Scientist: The target is a metal-dependent transcriptional regulator from a Tissierellia bacterium: MKLYESAEDYLETILMLSEELEQVRSVDVANKMSFSKASVSVAMKKLREQNLVEFDSDGGIHLLPKGREIAERVYQKHMAIARFLRQIGVDPVTATQEACKIEHDISEDTFLKLIAHSQAIEEMKNS

The starting antibody Fv, with heavy (HC) and light (LC) chains each numbered sequentially, is: VH: EVQLVESGGGLVKPGGSLKLSCAASGFYFILYSMSWVRQTPEKRLEWVATIEQYENEIYYPDSVKGRFTISRDNAKNSLYLQMSSLRSEDTAMYYCARIFAHSKKYPRFYYWGQGTSVTVSS VL: EIVLTQSPALMAASPGEKVTITCSVSLSSSGSKFFWYQQKSETSPKPWIYGKSKLESGVPVRFSGSGSGTSYSLTISSMEAEDAATYYCQQNYDNRSTFGGGTKLEIK

Predicted structure:
Amino acid sequence: MKLYESAEDYLETILMLSEELEQVRSVDVANKMSFSKASVSVAMKKLREQNLVEFDSDGGIHLLPKGREIAERVYQKHMAIARFLRQIGVDPVTATQEACKIEHDISEDTFLKLIAHSQAIEEMKNS
Amino acid sequence: EVQLVESGGGLVKPGGSLKLSCAASGFYFILYSMSWVRQTPEKRLEWVATIEQYENEIYYPDSVKGRFTISRDNAKNSLYLQMSSLRSEDTAMYYCARIFAHSKKYPRFYYWGQGTSVTVSS
Amino acid sequence: EIVLTQSPALMAASPGEKVTITCSVSLSSSGSKFFWYQQKSETSPKPWIYGKSKLESGVPVRFSGSGSGTSYSLTISSMEAEDAATYYCQQNYDNRSTFGGGTKLEIK
């Protein structure tokens, strides 16, 4: 239930969709996240009030600079955890799905230690 | 807030050496590929070096390959450029840049520092 | 070795005029990526357009990008005083980047 309802997950989804679509609309976000139109509408209102997104006259969603930095940060954390999971033998699809769940439930310090270990594994492979 | 602060620029004679530094803050430095880009007195932009985090890959254009070395210290959130065998055409403002490269689809220089000036002159 | 040639090197436009800046690429390569940057005096360049036509966050909608193959353009539908700047195109292919020579755009 909570997996995709955080403000950070909405911002990440908008970022990913903006690389796939010419224009991102609330319906695209709802479809991607499998959420109701009502839930997405409430979330978009909050993000706009926080100056994280804006809407153009055609209803297109655009990340504002602060929203984009949050989206990129969340995306990079998810990709880094997914990479670690693949390094320990998790299949790519499962690694991507479970990286999001893991990111939500671990502390900042744990995340940084995990990434440092992931980098050490890569350095061993390249030496 | 993302900040990139370059230092170490100065005046150096041809054939000399100089080491530039870039202090990064406001983001997880270890997760990002980083680059040096320079702007000549004629206002031309030139990519100088890139260092990737995960693949430990380093790239240079032919104009500086063998003379410049990019490196990073993730514990200190710092990026470096060791320059040697400097020539007058290396005179430029040197920028540290963070790459915006989520899925390798649109890698570009997204955040830039304010630059540090290097002058190679006798 | 991919060379980008921008045209014109210098131009001026009155408020409200349509502005088009072009960038020619010496060799069309499968998988190359294309970008635009805006630079104002005494500041570092800012990302402006990516993926040839996508606006970076915070870029006014009067800007647009287009092109394919060896020819790309940046267009301002209605010039405003704040758009006076130098614009650079950039390509990335096989982890190597080159920039165009820049187009300085002034307000009349």

All structures and outcomes here are computed predictions, untested by experiment.

Does mutating HC tyrosine 54 to histidine, tyrosine 106 to tryptophan and tyrosine 110 to arginine reduce affinity?

Colleague: Yes, predicted affinity decreases. The tyrosines rest against the target's Ala80 and Arg83, Glu19, and Arg68, respectively. The variant has no reliable placement, and no single mutation can be blamed.

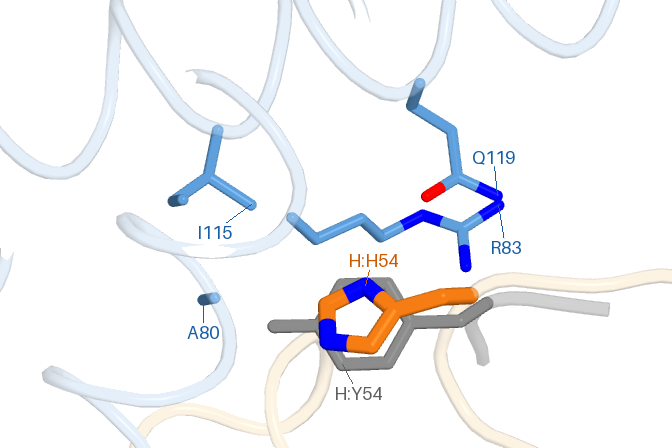
HC tyrosine 54 (gray) to histidine (orange), with target Ala80 and Arg83 (blue). In every panel, a dashed line is a polar contact in that particular model; a bond that most other predictions lack is treated as absent in the text.

Scientist: Which binds more strongly, HC leucine 31 to glutamine or the parent?

Colleague: The parent, as modelled. Leucine touches target Phe111, and a polar amide probably suits that ring less, though the variant's position is uncertain.

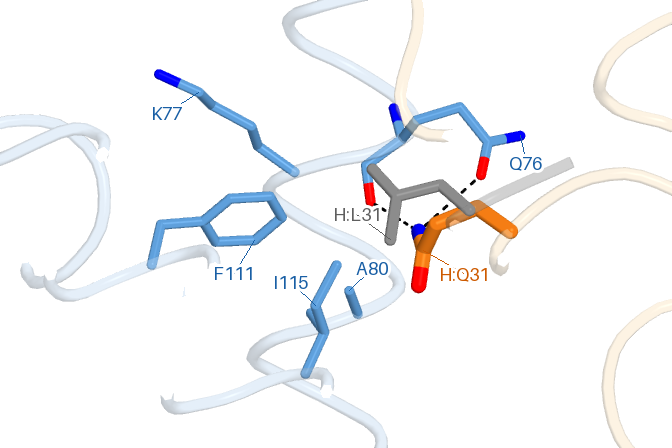
HC leucine 31 to glutamine, with target Ala80 and Phe111.

Scientist: Will HC arginine 98 to lysine and tyrosine 111 to glycine strengthen binding?

Colleague: No, predicted binding weakens. The arginine forms salt bridges with target Glu69 and Glu72, and the tyrosine grazes Glu69. Lysine may bridge less well, or glycine may loosen the loop; no dependable structure settles it.

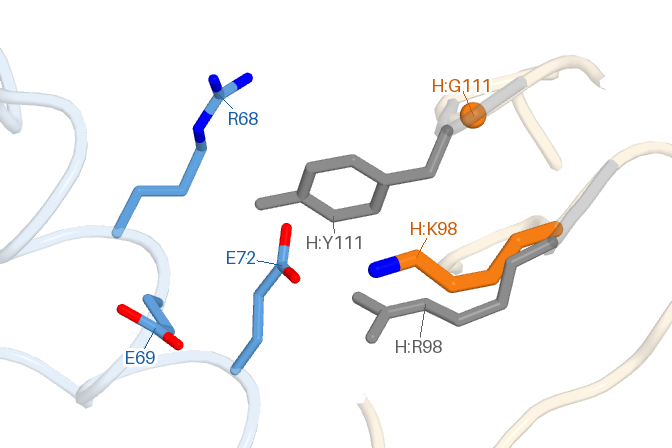
HC arginine 98 to lysine and tyrosine 111 to glycine, with target Glu69 and Glu72.

Scientist: Does HC glutamine 53 to aspartate reduce affinity?

Colleague: No, predicted affinity increases, making this the parent. Glutamine has no lasting contact, whereas aspartate just reaches target Arg83, suggesting helpful charge attraction. HC Leu31 also shifts from target Phe111 to Ala80, while HC Tyr28 picks up Phe111.

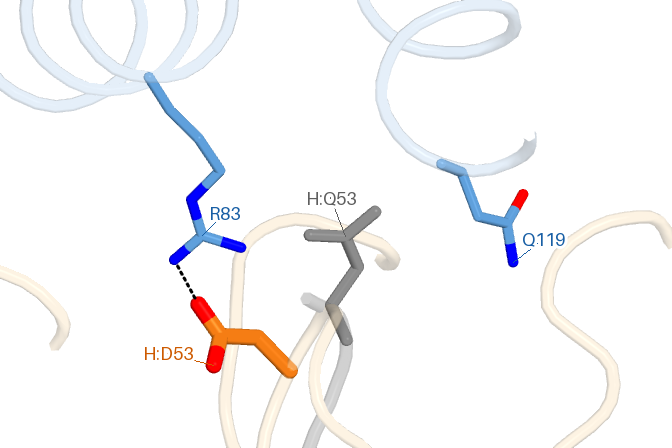
HC glutamine 53 to aspartate, with target Arg83.

Scientist: How does HC tyrosine 28 to arginine rank against this parent?

Colleague: The parent is predicted to bind far more strongly. Tyrosine hydrogen-bonds to target Arg73 and Glu108 and lies against Lys77, Phe111 and Leu112. The variant cannot be placed reliably, but trading a ring for positive charge beside two basic residues is plausibly costly.

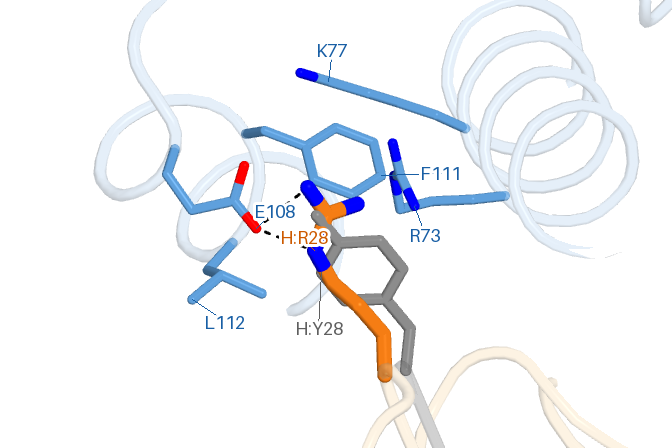
HC tyrosine 28 to arginine, with target Arg73, Lys77 and Phe111.

Scientist: Will HC tyrosine 28 to glycine, HC phenylalanine 100 to isoleucine and LC serine 57 to asparagine strengthen binding?

Colleague: No, predicted binding is far weaker, with no clear arrangement. This step removes the tyrosine's ring, replaces another lying against target Leu15, Arg68 and Glu72, and alters a serine bonded to target Leu63's backbone. Lost aromatic packing may contribute.

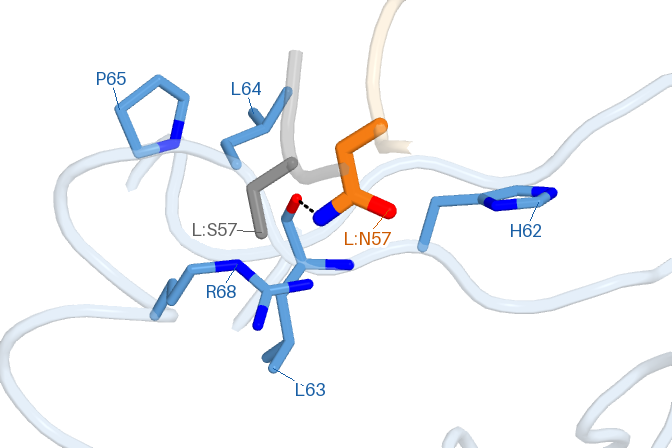
LC serine 57 to asparagine, with target Leu63, Pro65 and Arg68.

Scientist: Do HC tyrosine 28 to glutamate and LC tyrosine 50 to serine reduce affinity?

Colleague: Yes, computed affinity falls. Glutamate still touches target Arg73 but loses the hydrophobic contacts and sits near Glu108, which probably repels it. The LC mutation also drops a faint contact with target Ser18.

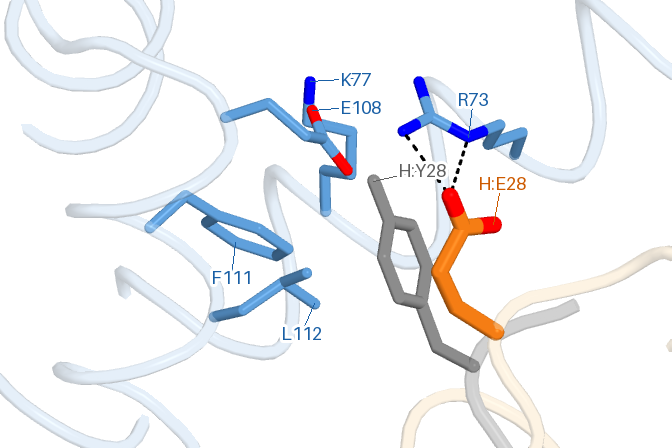
HC tyrosine 28 to glutamate, with target Arg73 and Glu108.

Scientist: Which is stronger, HC isoleucine 30 to phenylalanine or the parent?

Colleague: Neither; they look equivalent in the predictions, so the parent stays. Both side chains meet target Ile115 and Gln119. Phenylalanine adds a backbone hydrogen bond with target Arg83, while HC Tyr28 trades packing against target Arg73, Lys77 and Glu108 for Gln76. Gains and losses may cancel.

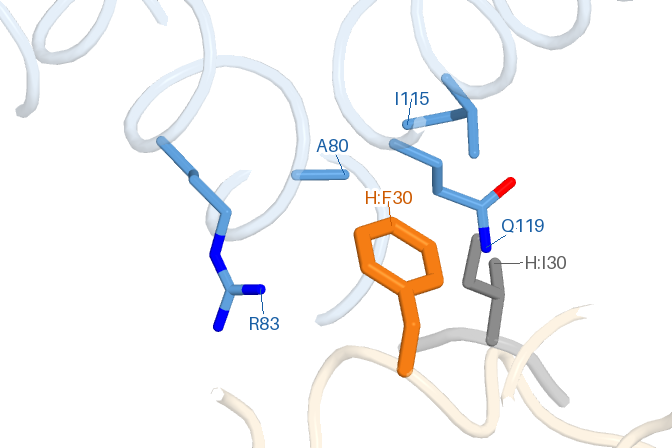
HC isoleucine 30 to phenylalanine, with target Arg83, Ile115 and Gln119.

Scientist: Will HC tyrosine 28 to phenylalanine, tyrosine 32 to phenylalanine and histidine 102 to isoleucine strengthen binding?

Colleague: Yes, predicted binding is stronger, and all three carry forward. HC Phe28 and Phe32 give up their hydroxyl bonds and rest against target Gln76, with Phe28 keeping target Phe111. HC Ile102 retains target Leu15 and Tyr75 and adds Met16 and Glu19. Nonpolar packing seems to suit these patches, though no mutation earns individual credit.

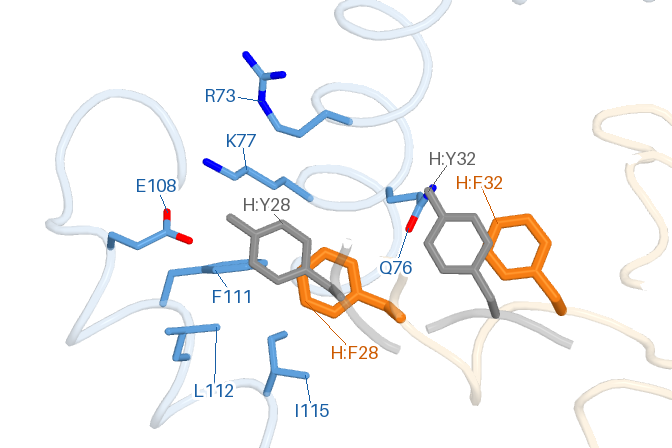
HC tyrosines 28 and 32 to phenylalanine, with target Gln76 and Phe111.

Scientist: Do HC serine 103 to threonine, HC lysine 105 to proline and LC aspartate 94 to asparagine reduce affinity?

Colleague: Yes, predicted affinity drops sharply. Lysine's hydrogen bond to target Glu20's backbone disappears, proline and threonine only graze the target, and LC position 94 has no stable contact either way. Proline may also distort the loop.

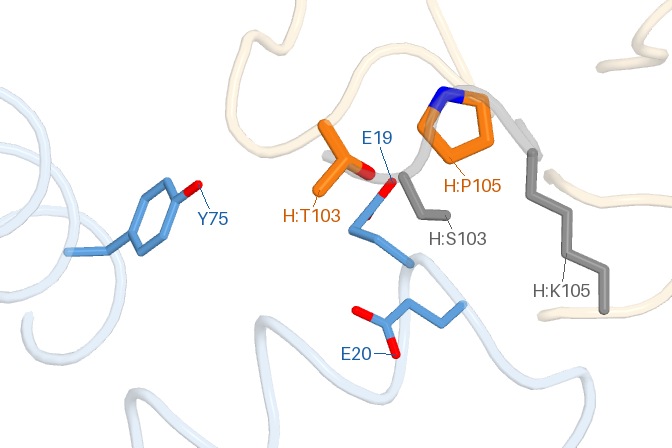
HC lysine 105 to proline and serine 103 to threonine, with target Glu19, Glu20 and Tyr75.

Scientist: How does HC tyrosine 110 to arginine with LC tyrosine 50 to proline rank?

Colleague: The parent is predicted to be far stronger. HC Tyr110 contacts and hydrogen-bonds to target Arg68, while LC Tyr50 brushes target Ser18 and Glu19. Charge repulsion and a strained framework are plausible, but the variant has no trustworthy placement.

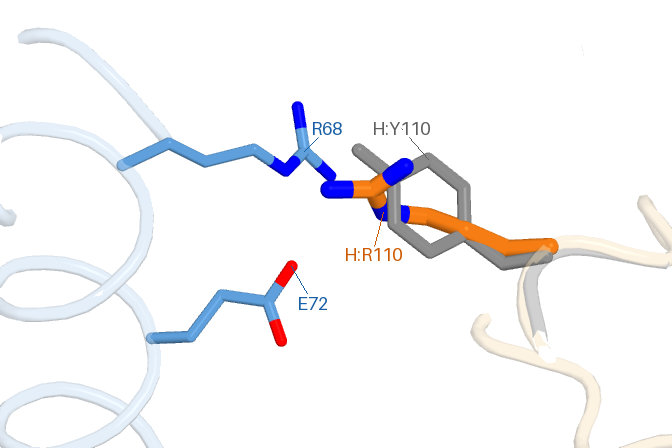
HC tyrosine 110 to arginine, overlaid on the parent's pose, with target Arg68 and Glu72.

Scientist: Will HC isoleucine 30 to phenylalanine with tyrosine 111 to proline strengthen binding?

Colleague: Yes, modelled binding strengthens, and this becomes the parent. HC Phe30 again meets target Ile115 and Gln119 and makes the backbone bond with Arg83. Proline has no persistent contact, but HC Ile102 and Ser103 gain backbone bonds with target Glu19 and Tyr75. Phenylalanine alone was neutral earlier, so the gain may reflect loop reshaping or the changed parent.

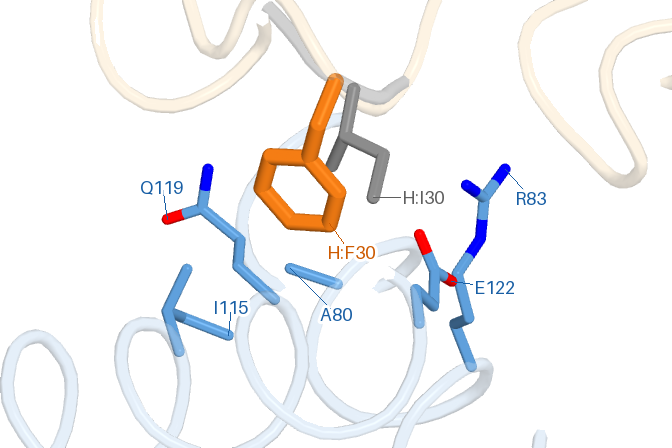
HC isoleucine 30 to phenylalanine, with target Arg83, Ile115 and Gln119.

Scientist: Do HC phenylalanine 27 to histidine and tyrosine 110 to arginine reduce affinity?

Colleague: Yes, predicted affinity decreases. Either residue at HC position 27 only skims target Gln76. Arginine gains a salt bridge with target Glu72 but sits near Arg68, where repulsion may outweigh that benefit.

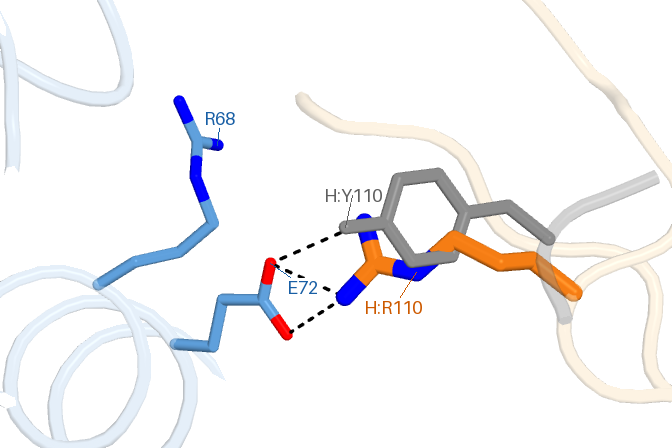
HC tyrosine 110 to arginine, with target Arg68 and Glu72.

Scientist: Which is stronger, the parent or HC phenylalanine 28 to isoleucine, leucine 31 to lysine and isoleucine 102 to valine?

Colleague: The parent, by a wide predicted margin. The new isoleucine and valine keep most contacts. Lysine, however, loses leucine's packing against target Gln76, Met79 and Ala80 and approaches positive Arg86, making it the likeliest culprit. HC Asp53 also loses its salt bridge with target Arg83.

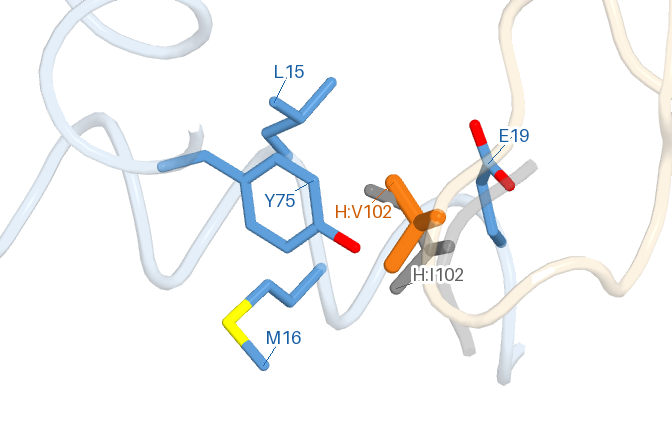
HC isoleucine 102 to valine, with target Leu15, Met16, Glu19 and Tyr75.

Scientist: Will HC aspartate 53 to tyrosine, phenylalanine 100 to alanine and arginine 108 to glycine strengthen binding?

Colleague: No, binding is expected to be far weaker. This step removes salt bridges with target Arg83 and Glu19 and a ring against Glu72. Those losses probably matter, although the variant's arrangement is unresolved.

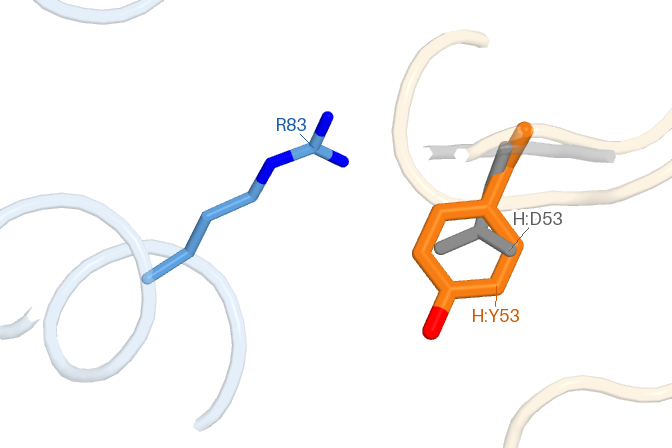
HC aspartate 53 to tyrosine, with target Arg83.

Scientist: Do HC tyrosine 106 to arginine, HC arginine 108 to threonine and LC serine 57 to aspartate reduce affinity?

Colleague: Yes, predicted affinity falls steeply. Aspartate forms a salt bridge with target Arg68, but the new arginine brings positive charge near it, and threonine loses the bridge to target Glu19. LC Tyr50 and Lys54 also lose their packing there. One new ion pair apparently cannot compensate.

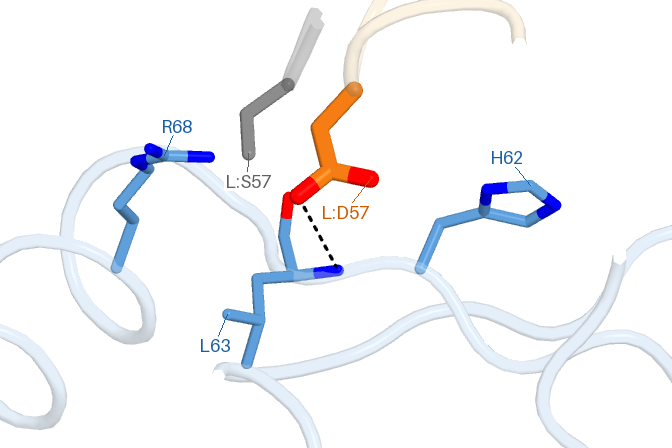
LC serine 57 to aspartate, with target Arg68.

Scientist: Which design is best overall?

Colleague: The one carrying HC Phe28, Phe30, Phe32, Asp53, Ile102 and Pro111, predicted to bind far better than the start: VH: EVQLVESGGGLVKPGGSLKLSCAASGFFFFLFSMSWVRQTPEKRLEWVATIEDYENEIYYPDSVKGRFTISRDNAKNSLYLQMSSLRSEDTAMYYCARIFAISKKYPRFYPWGQGTSVTVSS VL: EIVLTQSPALMAASPGEKVTITCSVSLSSSGSKFFWYQQKSETSPKPWIYGKSKLESGVPVRFSGSGSGTSYSLTISSMEAEDAATYYCQQNYDNRSTFGGGTKLEIK

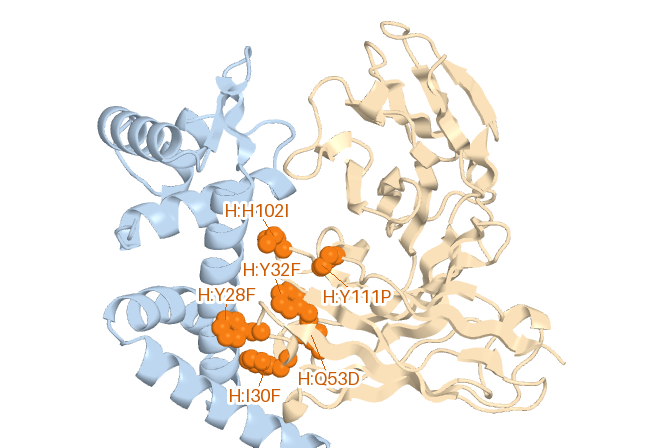
The final complex, target pale blue and binder pale orange, with mutated side chains as orange spheres.

Scientist: What does this target want from a binder?

Colleague: The predictions favor nonpolar side chains against its helices: rings at HC 28, 30 and 32 around target Gln76, Phe111 and Ile115, HC Leu31 against target Met79 and Ala80, and HC Ile102 among target Leu15, Met16 and Tyr75. They also favor complementary charges, with HC Asp53, HC Arg98, HC Arg108 and LC Glu56 facing target Arg83, Glu72, Glu19 and Arg68, respectively.

They disfavor charge at HC 28 and polar residues at HC 31. On evidence from combined mutations only, they also disfavor replacing the rings at HC 100, 106 and 110, adding positive charge near target Arg68, and proline at HC 105 or LC 50.